The target was a transposase from Gammaproteobacteria.

Target sequence: MWRPYIRVIRERCSQAVHIPDRFHIVAKMNDALDDVRAEEARALARNGREPVFKKSRWCLLKRVGNLTVNQKGRLKELLRYNLKSVRAYLLKEDFQQLWTYQSPTWAGKFLDTWCTTALRSRIEPMKKIARMCRRHRPLILNWFKAKGAIS

Starting nanobody (VHH), numbered sequentially rather than by an antibody scheme: EVQLVESGGRLVRTGGSLRLSCAASGFTRSIIQYGWFRQAPGKEREVVAAIDLVYEETWHADFVKGRFTISRDNAKNTVYLQMNSLKPEDTAVYYCAALTAIGPGGDFELSAYWGQGTQVTVSS

Backbone model:
Amino acid sequence: MWRPYIRVIRERCSQAVHIPDRFHIVAKMNDALDDVRAEEARALARNGREPVFKKSRWCLLKRVGNLTVNQKGRLKELLRYNLKSVRAYLLKEDFQQLWTYQSPTWAGKFLDTWCTTALRSRIEPMKKIARMCRRHRPLILNWFKAKGAIS
Amino acid sequence: EVQLVESGGRLVRTGGSLRLSCAASGFTRSIIQYGWFRQAPGKEREVVAAIDLVYEETWHADFVKGRFTISRDNAKNTVYLQMNSLKPEDTAVYYCAALTAIGPGGDFELSAYWGQGTQVTVSS
């Protein structure tokens, strides 16, 4: 019931109502992050490394305020254990900056850069989001045309 | 412009309860962790509890075992510390901290931000 209503509004008022597209993309992004976290947890458990990484994570705030160059290198190395969940989280958070752009041109440039970064990430759920965004680029950018007209 | 503002610190009796709040504003970088720290006069600052936003997990130091609980209101960018069964040893200035990360493509730049602190005093 609700979905057909939203579809009709989007098709007839695409410049004024892009909320369903943004909400849908955000939901898919959160699902992708859940998939990355679940797979990483399984991989760490198989290697017996999960307890070590948990302890290392909880030391971060304690050390950052007093880090020397050597301690920053050690912290970077701990995060370099290729914790895909941290990298996917940062990709997701970077993506949310898209919605703050005023110009469709600058939003498009940001989206293209984000998609390239995600496609190079080796994080398959995030790569799928990037491919979806490229396929639907004109529809996504319609949101910014409506935002510019309102502002 | 980046601010962490703690509130809720006050004088309470032994066995009492208190809830600290920390409001985050002005952040342009992704926050990946929040933490509560405390520092008593003449002692090193120590971590009390932390919340990891990447893994959606919380952690509490052993010395607050079962007494303190960290939580977060995502909609308000606010982090809480519920403190129960307070002891005189819990007397300290409590600080909120946030850890941010930037690093598209895998390289990270980490930055820590601290609030001004809120005084908690537990009387006998």

All structures and effects below were computed, not measured, with each outcome reflecting how a predicted interface scored.

## Round 1: E56R

E56, in the binder's CDR2, lay against target R37 and formed a salt bridge with it. The charge reversal E56R scored above the starting design and was carried forward. R56 paired with target D34 instead, although it sat close to the like charge of R37. With D34 nearby, this position probably suited a basic side chain better than an acidic one.

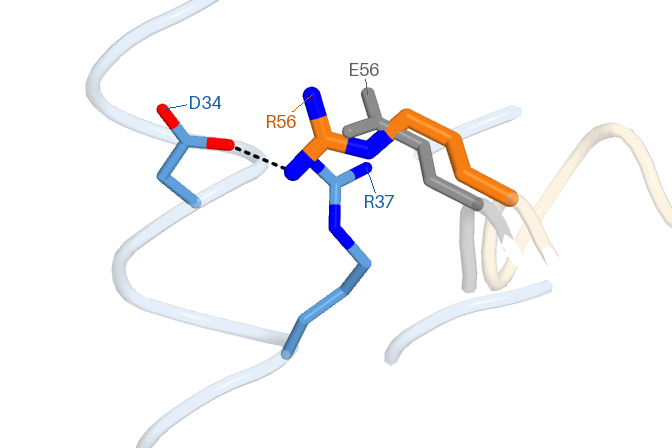
E56R beside target D34 and R37, with the old side chain in gray, the new one in orange and target residues in blue. Each close-up shows one of several predicted models, with close polar atoms joined by dashes; a bond that most other predictions lack is treated as absent in the text.

## Round 2: D107G

D107G removed an acidic CDR3 side chain that made no consistent contact with the target. The variant scored level with the best design so far and was not kept. Glycine was equally disengaged, suggesting that the aspartate contributed little.

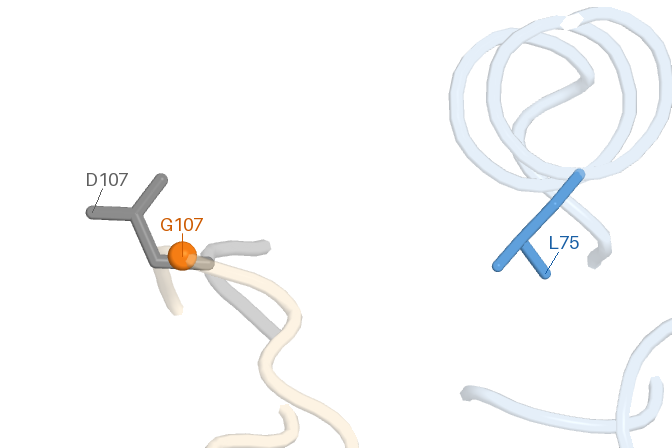
D107G, shown with target L75.

## Round 3: T58S

T58S took a methyl group from a CDR2 residue that only grazed target W58. The score was essentially unchanged, and threonine stayed. Serine grazed the same ring, so the methyl appeared dispensable.

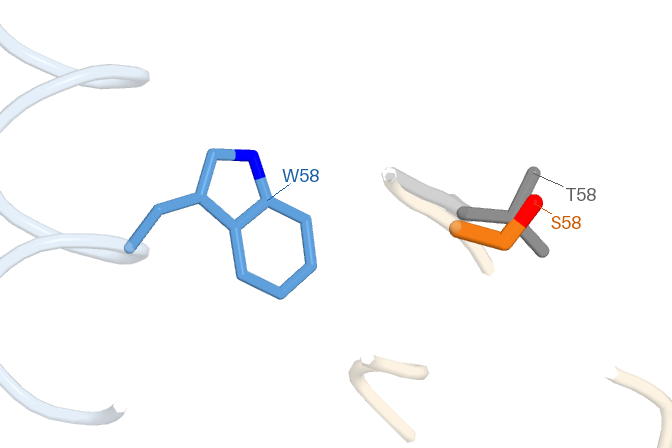
T58S next to target W58.

## Round 4: L99Q

L99 in CDR3 rested against target L61 and V64. Replacing it with polar glutamine gave a score below the best design so far, and leucine was retained. Q99 met target L60 instead, while binder Q33 gained contact with target W58 and binder L53 with target Y89. These additions apparently did not offset placing an amide against an aliphatic patch whose side chains cannot form hydrogen bonds.

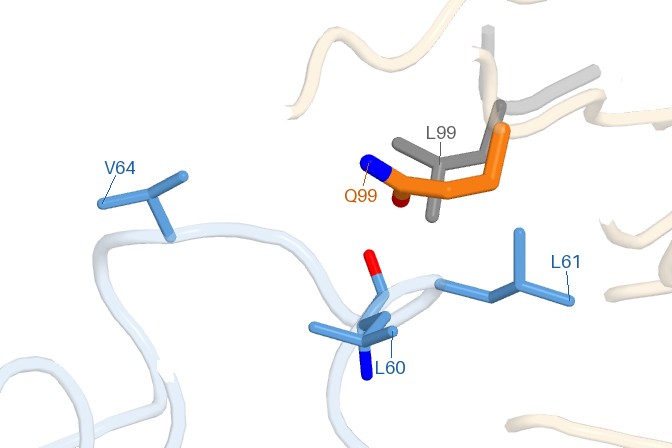
L99Q with target L60, L61 and V64.

## Round 5: E109H

E109H replaced a CDR3 glutamate that had no stable partner on the target. It scored on a par with the best design so far and was set aside. Histidine found no partner either, which probably explains why losing the charge mattered little.

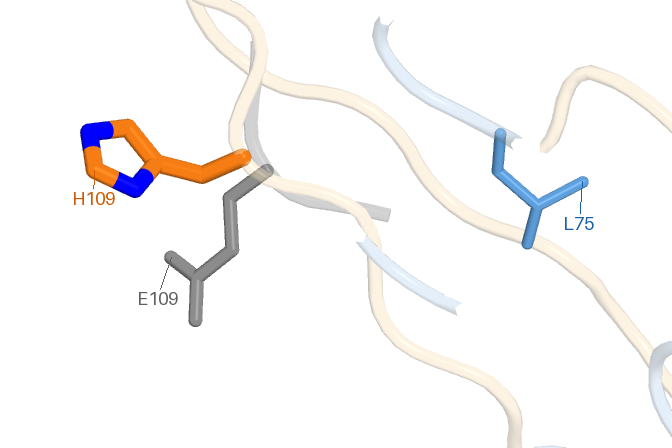
E109H, shown with target L75.

## Round 6: T58F

T58F put an aromatic ring where the CDR2 threonine lightly brushed target W58. No appreciable change in score followed, and the edit was dropped. F58 made no lasting contact with the target, so a nearby tryptophan was not enough to produce ring stacking.

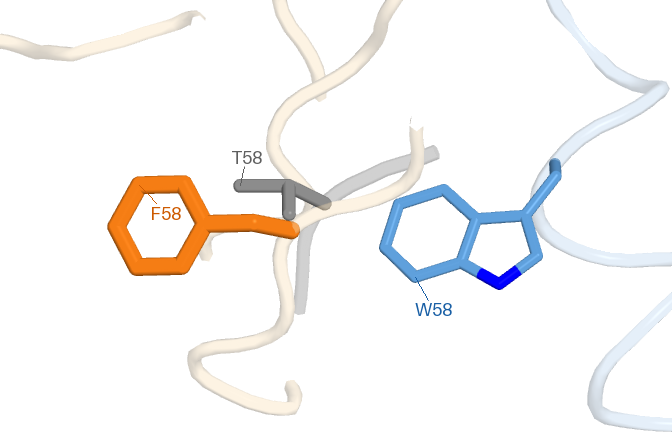
T58F, shown with target W58.

## Round 7: V54Q

V54 in CDR2 nestled against target S85, V86 and Y89, and its backbone hydrogen-bonded to target R37. V54Q scored far below the best design so far and was rejected. The variant could not be placed reliably on the target, leaving its contacts unknown. A longer, polar side chain was probably a poor fit for the snug, largely nonpolar site that valine had occupied.

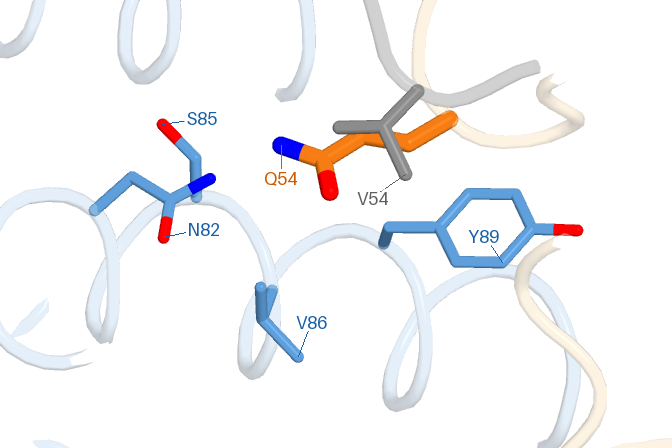
V54Q with target N82, S85, V86 and Y89.

## Round 8: Y34S

Y34S removed a large CDR1 ring that made only glancing contact with target L61. The variant roughly matched the score of the best design so far and was not adopted. Serine kept the same marginal contact, implying that the ring added little to the interface.

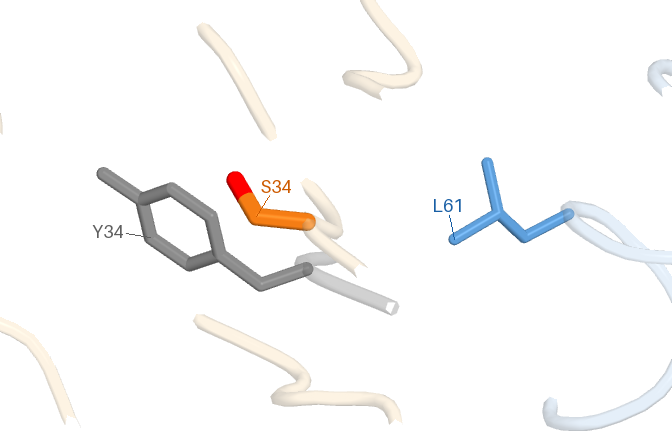
Y34S near target L61.

## Round 9: P104R

P104 in CDR3 lay against target L90 and L91. With arginine in its place, the binder scored above the best design so far, and P104R was carried forward with E56R. R104 had no persistent contact with the target, so the contacts did not explain the gain. Removing proline's backbone restraint may have let the loop settle more favorably.

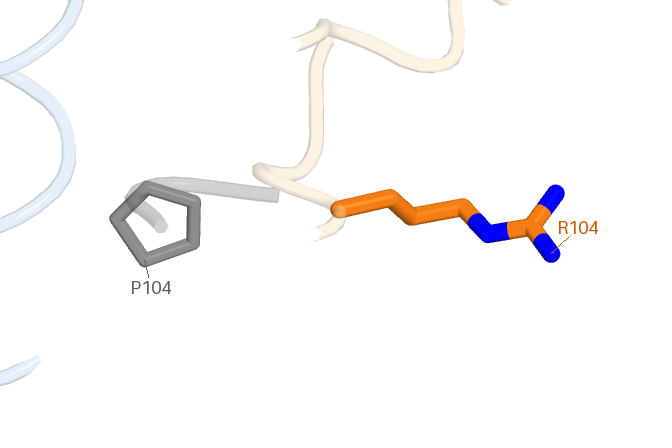
P104R, with the old binder laid onto the new pose and no target residue close enough to be drawn.

## Round 10: Q33M

Q33 in CDR1 hydrogen-bonded to the backbone of target R57. Q33M, which substituted a nonpolar side chain of similar length, scored about the same as the best design so far, and glutamine remained. Methionine gave up the hydrogen bond and leaned on target L61. The polar loss and the hydrophobic gain may have roughly cancelled.

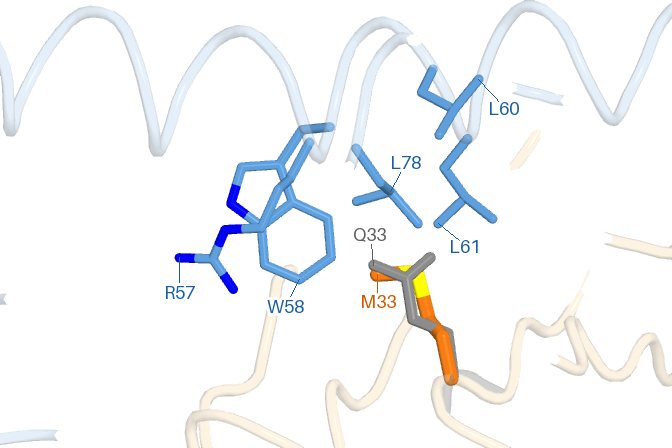
Q33M with target R57, W58, L60, L61 and L78.

## Round 11: Y55E

Y55 in CDR2 contacted target R37, F53, R57 and S85 and hydrogen-bonded to target E40. Y55E scored below the best design so far and was discarded. Glutamate only skimmed target R37, N82 and S85, and binder A50 and D52 both lost contact with target W58. The likely costs were the missing ring surface and a negative charge near E40, which the neighboring target arginines did not seem to offset.

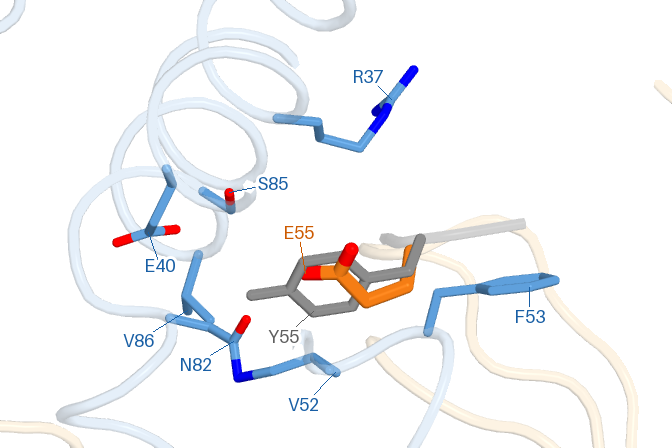
Y55E with target R37, E40, V52, F53, N82, S85 and V86.

## Round 12: G106P

G106P introduced a rigid residue at a CDR3 glycine that did not consistently reach the target. Its score fell below that of the best design so far, so glycine was kept. P106 made only faint contact with target L83 and R87. The loop may have needed a backbone shape here that glycine allows and proline does not.

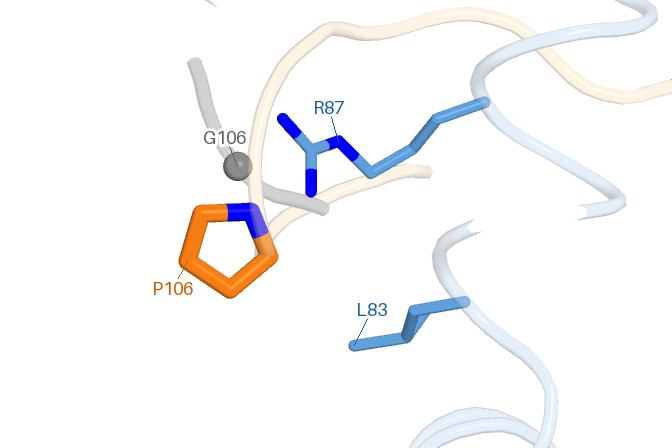
G106P near target L83 and R87.

## Round 13: D52M

D52 in CDR2 sat against target W58 and, in the starting design, had formed a salt bridge with target R57. D52M scored below the best design so far and was not retained. Methionine was only loosely in touch with target R57, W58 and L60. Binder Q33 gained contact with target L61, but binder A50 parted from W58. A short, acidic side chain probably fitted better beside the basic R57.

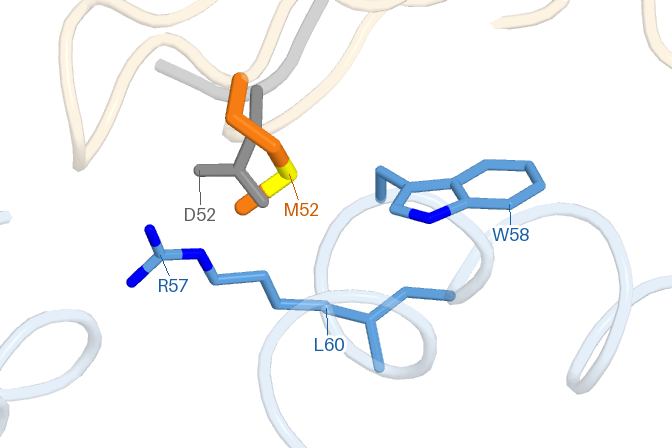
D52M with target R57, W58 and L60.

## Round 14: G103P

G103P introduced a rigid residue at a CDR3 glycine that just reached target L90. It scored above the best design so far and joined E56R and P104R. The proline ring rested on L90, the backbone of binder G105 hydrogen-bonded to target R87, and binder R29 met target E93 and Q97. In exchange, binder I31 lost its backbone hydrogen bond to target Y89, binder I32 left that same ring, and binder A101 left L90. Proline plausibly supplied both nonpolar surface and a favorable loop shape.

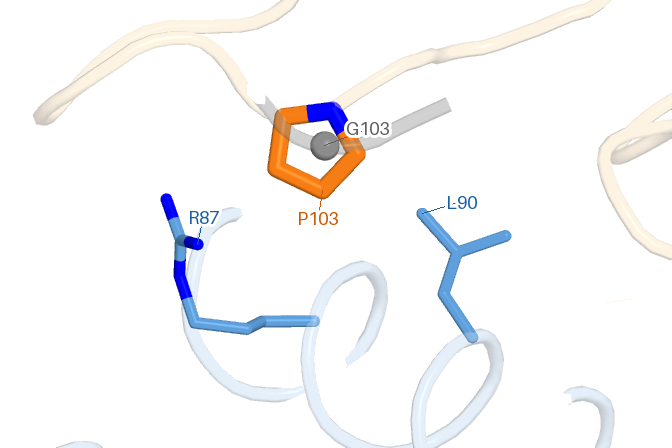
G103P beside target R87 and L90.

## Round 15: D52L

D52L replaced the CDR2 aspartate, still against target W58, with a nonpolar residue of similar shape. The result was a score below the best design so far, and aspartate stayed. Leucine lay against both target R57 and W58, so a shortage of contact was an unlikely cause. Together with D52M, this suggested a preference for polarity or negative charge at this position.

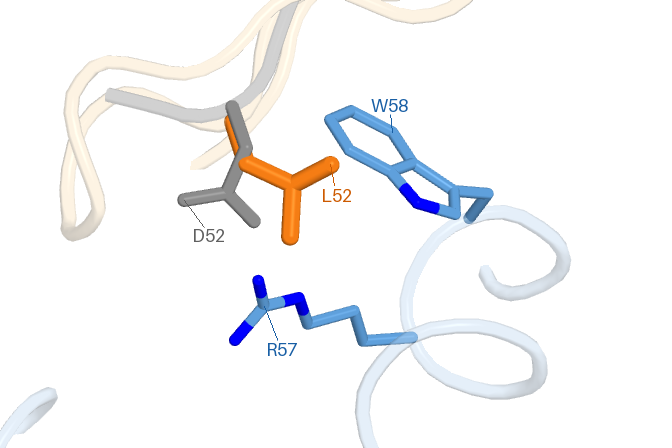
D52L beside target R57 and W58.

## Round 16: R56K

R56K preserved the positive charge of the CDR2 residue that paired with target D34 and lay near target R37. The two versions scored about equally, and arginine was kept. K56 lay against R37 despite their like charges and lacked the D34 salt bridge, while binder R29 gained a hydrogen bond to target Q97. The benefit in round 1 may therefore have come more from the change of charge than from one particular salt bridge.

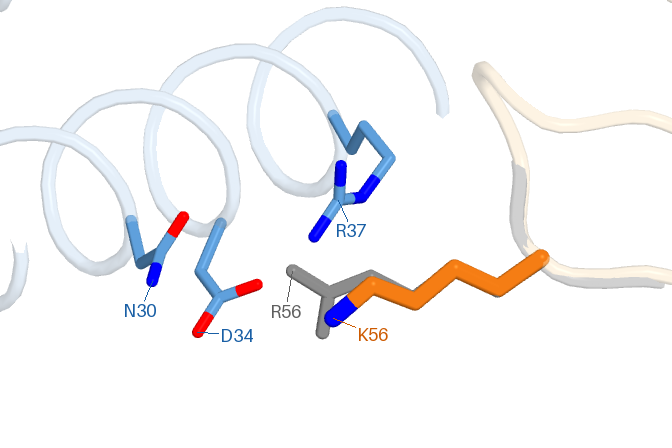
R56K with target N30, D34 and R37.

## Round 17: P103I

P103I exchanged the CDR3 proline resting on target L90 for a larger, branched hydrophobic residue. It scored below the best design so far, and proline was retained. Isoleucine contacted target R87 and L90, but the binder shifted on the target. Binder S30 returned to target E93, and binder I31 and I32 to target Y89. Meanwhile, binder R29 lost target E93 and Q97, and binder Q33 lost its hydrogen bond to target R57. Proline's advantage thus seemed to involve backbone geometry as well as hydrophobic contact.

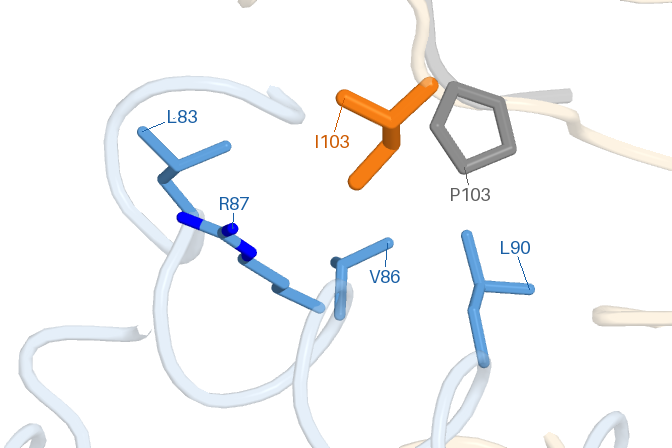
P103I with target L83, V86, R87 and L90.

## Final design

The best design overall was E56R/G103P/P104R. It scored far above the starting design, and its interface was predicted with moderate confidence.

Final sequence: EVQLVESGGRLVRTGGSLRLSCAASGFTRSIIQYGWFRQAPGKEREVVAAIDLVYRETWHADFVKGRFTISRDNAKNTVYLQMNSLKPEDTAVYYCAALTAIPRGGDFELSAYWGQGTQVTVSS

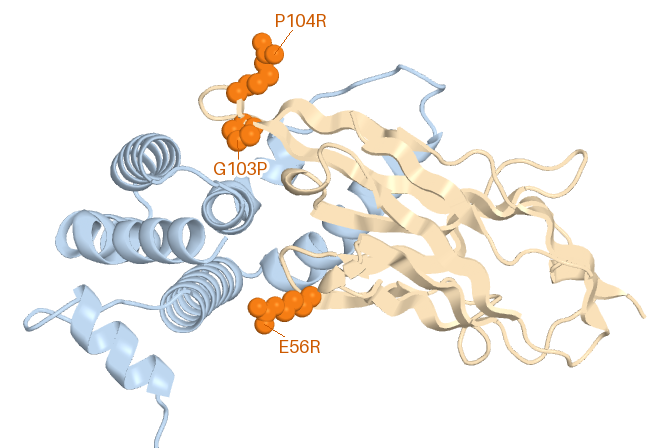
The whole final complex, with the target in pale blue, the binder in pale orange and the side chains that differ from the start as orange spheres.

## What the predictions favored

In CDR2, the predictions favored a compact nonpolar residue at position 54, against target S85, V86 and Y89, and a tyrosine at 55 that could both cover surface and hydrogen-bond to target E40 and N82. Aspartate was preferred to hydrophobic residues at 52, and either arginine or lysine suited 56, near target D34.

In CDR3, they favored leucine at 99 for the aliphatic patch around target L60 and V64, and proline at 103 against target L90. The value of proline depended on its exact place, since arginine was preferred at 104 and glycine at 106.

Several unedited binder residues also carried the modelled interface, although their preferences went untested. F108 and L110 covered a largely hydrophobic surface around target L79, F37 met target L61, W59 met target W58, and E57 formed a salt bridge with target R57. Binder position 33 accepted glutamine or methionine, and the edits at 34, 58, 107 and 109 made little difference.

For predicted binding, the changes to avoid were glutamine at binder position 99 and especially at 54, an acid in place of Y55, hydrophobic replacements for D52, isoleucine in place of P103, and proline at 106.